Interviewer: What surface does the binder cover on this target, a polyketide cyclase from Clostridia?

Designer: A face of beta strands rich in aromatic side chains, with its neighboring loops. All the complexes here are computer models, so every binding outcome is a prediction rather than a measurement.

Interviewer: The target reads: MTPKQYFRQMHSLLISLDFVEDFQIREVSATEDFGYQRLRLNLVGGNMVEMFEYVVREHGRLSTLNYSFHLQAADGTLIKRWDNAPHYPWLKNFPHHLHDGMRNQVLPSVAMTGRKFLKELKRIHGR

The starting design, a 63-residue minibinder, reads: MSRRERMLRAQRAYVLRWLRRWRRLGAEDPYVRKQIRAIEAVLMILGRLLGNPERVREMIRAA

A model of the two together, with the target as the first chain:
């Protein structure tokens, strides 16, 4: 699967989610083996999302080099953000971490992908 | 400049910023070194695709 195919599959998934009101492709750069995109989602209920993912294809496998998955309230208050910027080397599962906006904490996280993040959004905003 | 070239240059700039973030940790930790080498490998491929591998090697050394 190429980066462009992955991004198109992500767009199709977003269209299918009933809690996603609309989304915008803010940035996209995709070549055969490398690519990134930045998406803005408006959720039913007023929450907003920014998704960033840089993906690399090596030996037929697609992996995520870096990401930022940001969920905020309509007023801009952070709810949660998962990212892998290497700022917290003492945390378990470094460099992956979760910013918990409600508690103003940074917590360990498993590695995230766009698909895992959308599953988490569905859990939070579920039918 | 072509659309493809603009896209590759944007990716190179992005990956260079990511390399700098990892290098700020220092190269003492073997895990950090492994991550740095993986990022450098991506930059080298981007350099070849842009037709300027020597320029990318210089950028990597300077980062």
């Amino acid at each position: 699967m190429t980066p462009k195919q992955y991004f198109r599959q992500m767009h199709s998934l977003l269209i299918s989610l009933d809690f996603v009101e609309d989304f915008q492709i803010r940035e996209v750069s995709a070549t055969e083996d490398f690519g990134y995109q930045r998406l803005r989602l408006n959720l039913v209920g007023g929450n907003m999302v920014e998704m960033f993912e840089y993906v690399v294809r090596e030996h037929g496998r697609l992996s995520t080099l870096n990401y930022s998955f940001h969920l905020q309230a309509a007023d801009g208050t952070l709810i949660k953000r998962w990212d892998n910027a290497p700022h917290y080397p003492w945390l378990k599962n470094f460099p992956h971490h979760l910013h918990d906006g409600m508690r103003n904490q940074v917590l360990p996280s498993v590695a995230m992908t766009g698909r895992k993040f959308l599953k988490e959004l569905k859990r939070i905003h579920g039918r | 400049m072509s659309r493809r070239e603009r896209m590759l240059r944007a990716q190179r700039a992005y990956v260079l910023r990511w390399l700098r973030r990892w290098r700020r940790l220092g190269a003492e930790d073997p895990y950090v070194r492994k991550q740095i080498r993986a990022i450098e490998a991506v930059l080298m491929i981007l350099g070849r695709l842009l037709g300027n591998p020597e320029r990318v090697r210089e950028m990597i050394r300077a980062a």

Each variant is compared with the best design so far, the parent sequence. Y14E: keep or toss, going by predicted binding?

Designer: Keep; predicted binding improves. In the binder's first helix, Tyr14 lies against the target's Phe52 and Tyr54 and hydrogen-bonds to Asn66. Glutamate makes no lasting contact, but the binder's Trp18 now reaches both rings, so removing tyrosine may let it settle in.

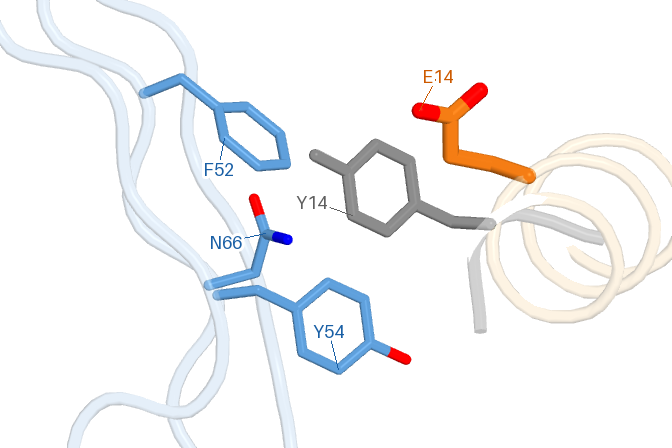
Y14E beside the target's Phe52, Tyr54 and Asn66, with the old side chain gray, the new one orange and target residues blue. Dashes in these pictures mark polar contacts in a single prediction; the text goes by what most predictions agree on, which may be fewer bonds.

Interviewer: Is R21E expected to improve binding, or is it a liability?

Designer: It improves predicted binding and is carried forward. Arginine rests against Pro86 and His87 in a target loop. Glutamate still touches the proline and adds a hydrogen bond to the histidine, a plausible source of the gain.

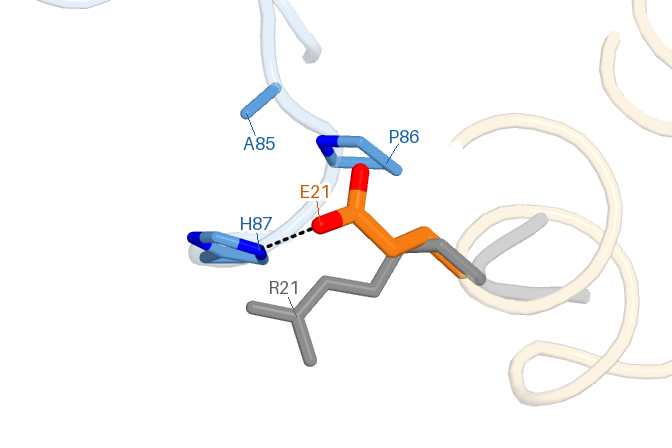
R21E with the target's Ala85, Pro86 and His87.

Interviewer: Where does Q11L land relative to the parent sequence?

Designer: Far below it in predicted binding. Leucine retains glutamine's contacts with the target's Tyr36 and Tyr54 and adds Phe34, but loses the hydrogen bond to Tyr54. In this pose, that polar link may matter more than extra nonpolar contact.

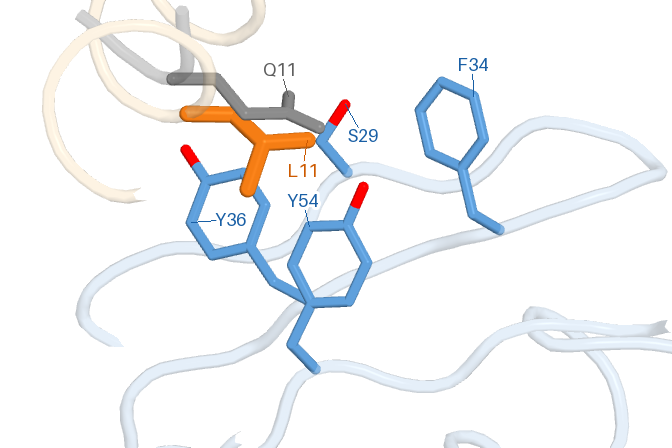
Q11L with the target's Ser29, Phe34, Tyr36 and Tyr54.

Interviewer: Could you check whether M7F should give the target a stronger partner?

Designer: A much weaker one is predicted. Methionine only grazes the target's Val28, Ser29 and Tyr36. Phenylalanine presses against the last two, while the binder's Gln11 stops packing against the target's Tyr54. The rigid ring may disturb the fit nearby.

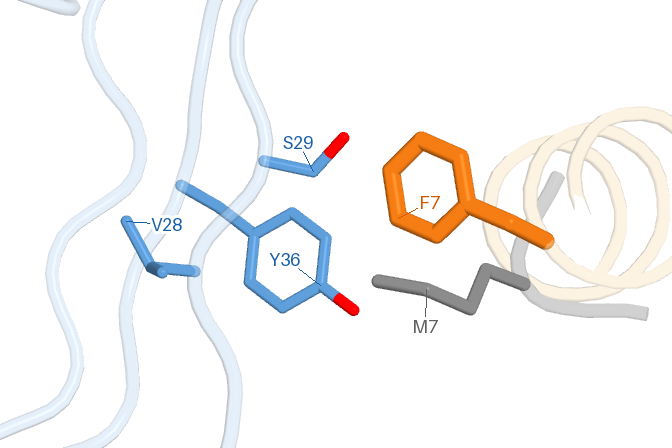
M7F with the target's Val28, Ser29 and Tyr36.

Interviewer: V15G, L25R and I45E together: keep or toss?

Designer: Toss; predicted binding worsens. Glycine gives up most of valine's contact with the target's Tyr54, and the binder's Gln11 loses its hydrogen bond there. Arg25 and Glu45 retain their predecessors' contacts but put charges against the target's nonpolar Phe94 and Phe34, respectively. Any of these could contribute.

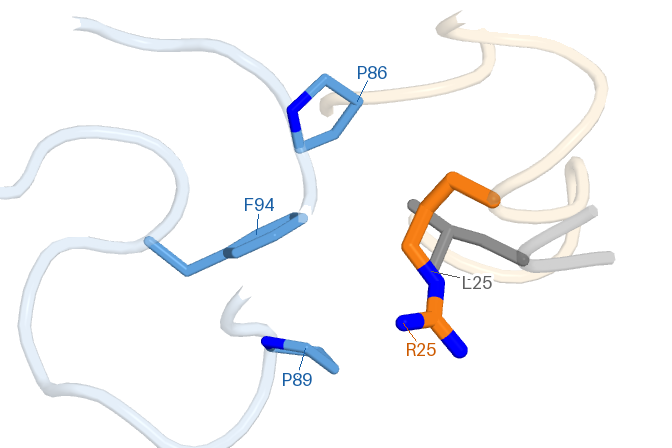
L25R with the target's Pro86, Pro89 and Phe94.

Interviewer: Does W22Y help binding in the model, or hurt it?

Designer: It's a large predicted liability. Tryptophan spans the target's Pro86, Phe94 and Pro95, while tyrosine reaches only Pro86. The smaller ring seems unable to cover this nonpolar patch.

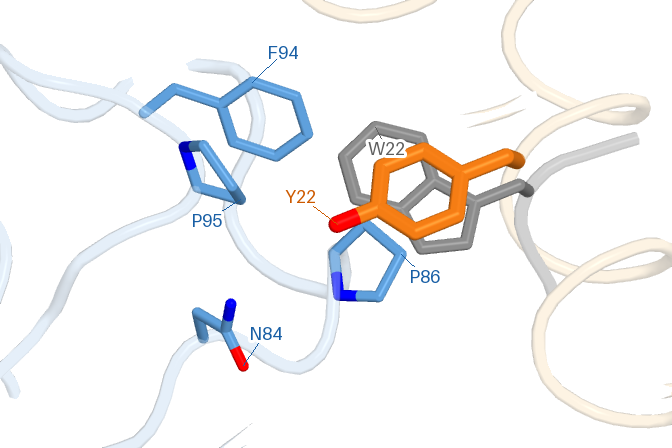
W22Y with the target's Asn84, Pro86, Phe94 and Pro95.

Interviewer: Where does the variant with Q11H, V42A and L49R land?

Designer: Far below the parent sequence in the predictions, and its placement is too uncertain to describe new contacts. It replaces the glutamine bonded to the target's Tyr54, trims a valine touching Phe34 and Tyr54, and puts a charge where leucine brushed Phe34. I can't separate their effects.

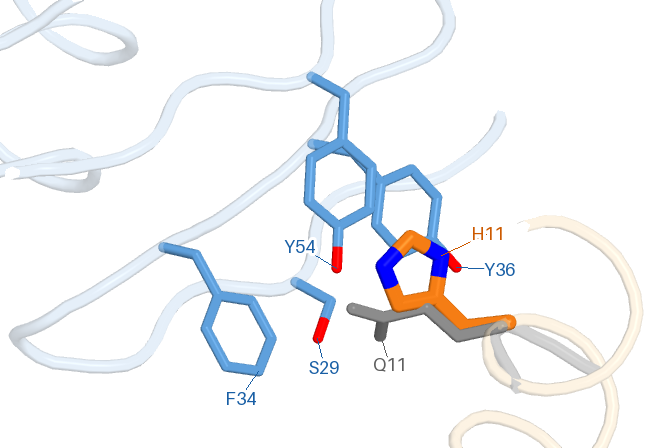
Q11H, laid onto the earlier design's pose, with the target's Ser29, Phe34, Tyr36 and Tyr54.

Interviewer: Would L25V give the target a stronger partner?

Designer: Yes, a stronger one is predicted, so it joins the parent sequence. Leucine touches the target's Pro86, Pro89 and Phe94, and valine lets go of Pro89. A compact nonpolar group may fit these loops better, though the contacts alone don't explain the gain.

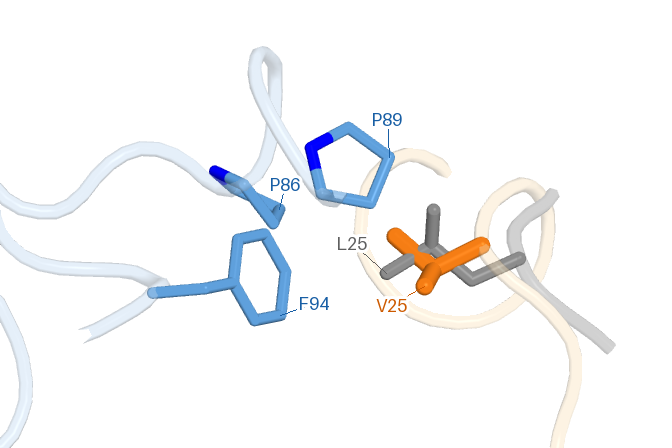
L25V with the target's Pro86, Pro89 and Phe94.

Interviewer: Q11L with A38R and I45R: keep or toss?

Designer: Keep all three; predicted binding improves. The pose shifts, and Leu11 nestles among the target's Ser29, Thr31, Phe34, Gly35, Tyr36 and Tyr54, with a backbone hydrogen bond to Tyr54.

In the binder's second helix, Ala38 hardly reached the target, whereas Arg38 forms a salt bridge with its Glu58 and a hydrogen bond to Ser63. Arg45 preserves isoleucine's contact with the target's Phe34, adding salt bridges to Asp33 and Glu58 and a hydrogen bond to the Arg57 backbone. Since Q11L alone fared badly, the arginines may support a pose that suits leucine, but no edit earns the credit by itself.

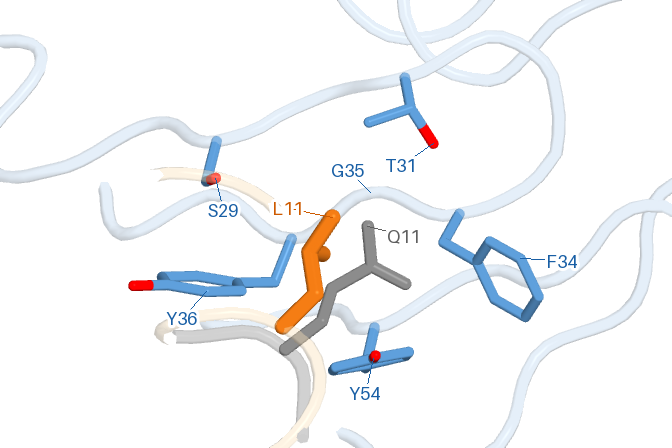
Q11L, with the old binder laid onto the new pose, among the target's Ser29, Thr31, Phe34, Gly35, Tyr36 and Tyr54.

Interviewer: Do L11I, R45A and L46I improve binding, or are they a liability?

Designer: Together, a predicted liability. The pose shifts again, and Ile11 touches the target's Tyr36, Phe52 and Tyr54, without leucine's backbone bond or its reach toward Ser29. Ala45 and Ile46 still meet the target's Phe34, but alanine cannot make arginine's salt bridges. Those losses plausibly add up.

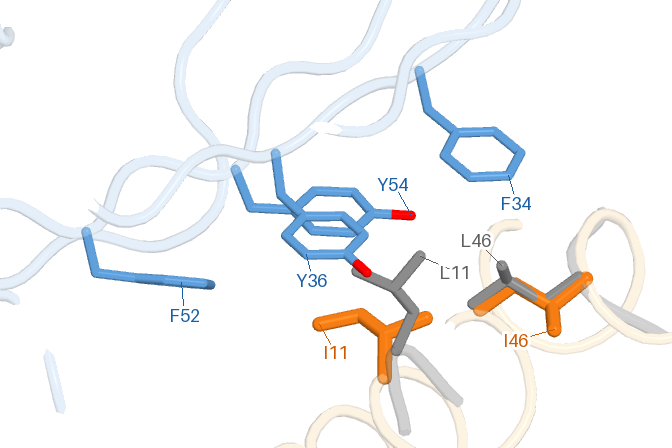
L11I and L46I, with the old binder laid onto the new pose, near the target's Phe34, Tyr36, Phe52 and Tyr54.

Interviewer: Where does V25S land against the parent sequence?

Designer: Far below it, by prediction. Both residues touch the target's Pro86, but serine's hydroxyl is probably a poor match for that nonpolar ring. Farther away, the binder's Leu11 loses its backbone bond to the target's Tyr54.

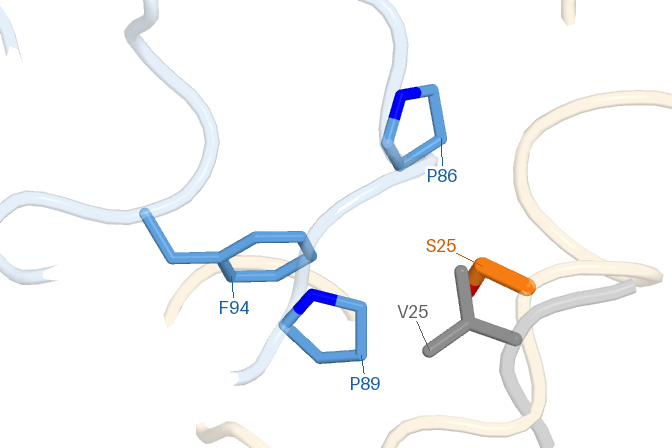
V25S with the target's Pro86, Pro89 and Phe94.

Interviewer: Could you check whether M7R, V25M and L49A make a stronger partner?

Designer: The model expects a much weaker one. Met25 extends beyond the target's Pro86 to Pro89 and Phe94. However, Arg7 loses methionine's backbone hydrogen bond to the target's Ser29, and Ala49 gives up leucine's contact with Phe34. The blame can't be assigned to one edit.

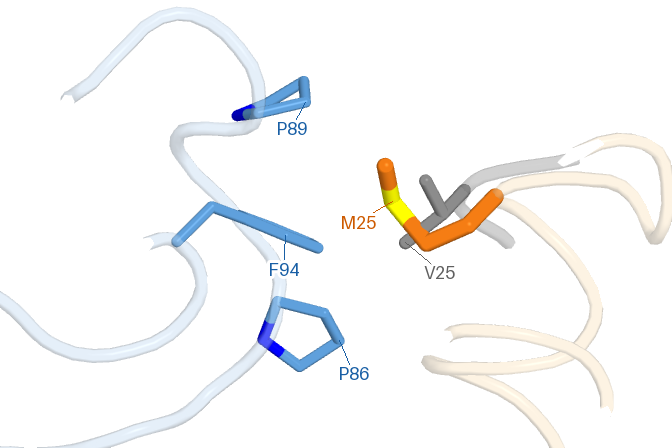
V25M with the target's Pro86, Pro89 and Phe94.

Interviewer: V42I: keep or toss?

Designer: Either; predicted binding is about the same, so valine stays. Isoleucine still touches the target's Phe34 and adds Val56. There seems to be room for another methyl group, but little reward.

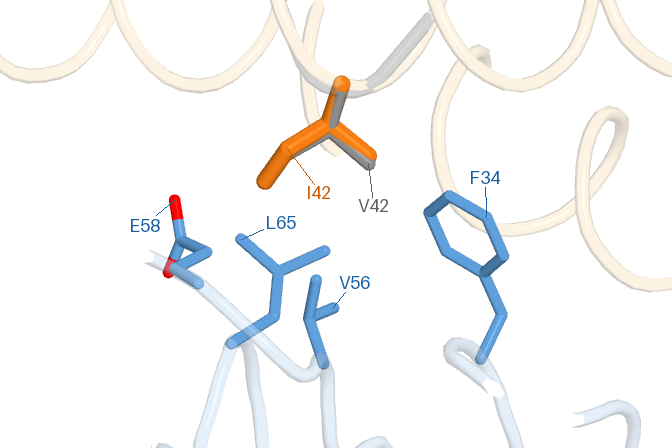
V42I with the target's Phe34, Val56, Glu58 and Leu65.

Interviewer: On the current parent sequence, is W22Y an improvement or a liability?

Designer: A large liability in this prediction too. Tyrosine again holds the target's Pro86 while losing Phe94 and Pro95. Seeing this in both backgrounds suggests that tryptophan's breadth matters.

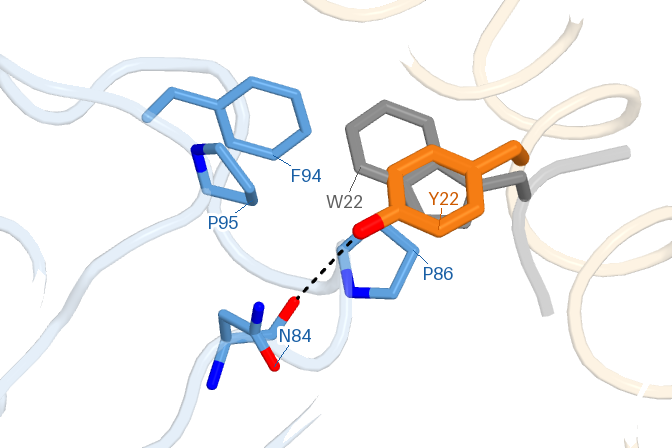
W22Y with the target's Asn84, Pro86, Phe94 and Pro95.

Interviewer: Where do R4K, M7H and E21R land together?

Designer: Far below the parent sequence in predicted binding. Arg4 only skimmed the target's Thr31, and neither Lys4 nor His7 holds a contact, so the backbone bond to its Ser29 disappears. Arg21 lacks glutamate's hydrogen bond to the target's His87. That agrees with the earlier R21E result, though these edits aren't separated.

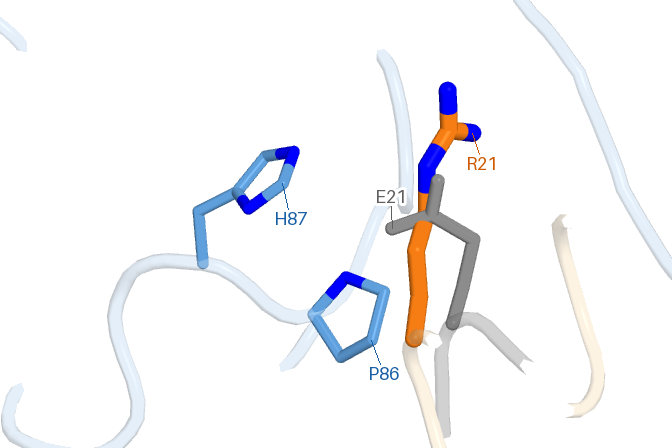
E21R with the target's Pro86 and His87.

Interviewer: Would A10G give the target a stronger partner?

Designer: No, a roughly equivalent one is predicted, and alanine stays. Its methyl group rests on the target's Tyr36, which glycine scarcely reaches, so that contact seems to contribute little.

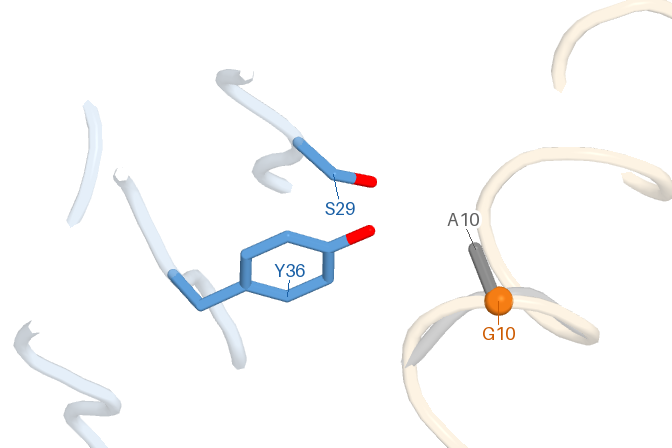
A10G with the target's Ser29 and Tyr36.

Interviewer: W18I: keep or toss?

Designer: Either; predicted binding hardly changes, and tryptophan stays. Isoleucine retains the target's Leu65 and Asn66 but loses Asn84, Ala85, Pro86 and the hydrogen bond to the Leu65 backbone. It gains the target's Tyr54, and the binder's Arg17 bonds to Asn66, which may compensate.

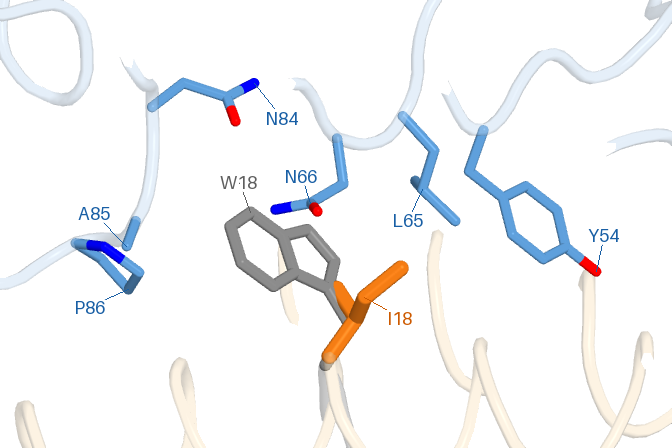
W18I with the target's Tyr54, Leu65, Asn66, Asn84, Ala85 and Pro86.

Interviewer: Which design comes out best overall?

Designer: The one carrying Q11L, Y14E, R21E, L25V, A38R and I45R. It is predicted to bind far better than the start, with a confidently modeled interface.

Its sequence is: MSRRERMLRALRAEVLRWLREWRRVGAEDPYVRKQIRRIEAVLMRLGRLLGNPERVREMIRAA

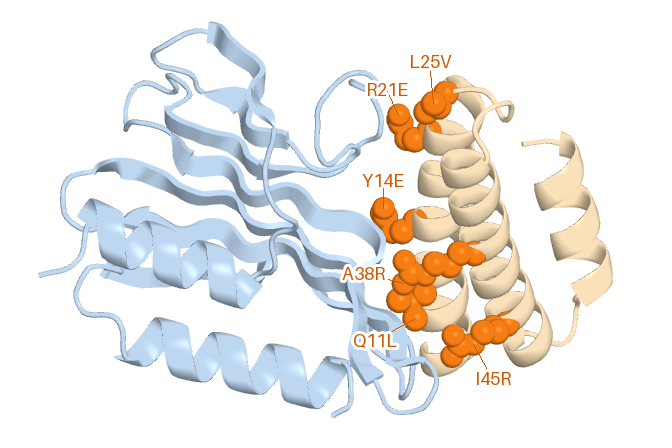
The final complex, target pale blue and binder pale orange, with side chains that differ from the start as orange spheres.

Interviewer: So what does this target want from a binder?

Designer: At the target's proline-rich loops, the predictions favor binder Trp22 across Pro86, Phe94 and Pro95, compact nonpolar Val25 beside it, and Glu21 bonding to His87. On the strands, they favor glutamate over tyrosine at binder position 14. They also favor Leu11 among the target's aromatic rings when accompanied by Arg38 and Arg45, which face its acidic Glu58 and Asp33.

Binder positions 10, 18 and 42 tolerate the substitutions tried. The predictions argue against tyrosine at 22, serine at 25, phenylalanine in place of Met7, and leucine at 11 without the accompanying arginines.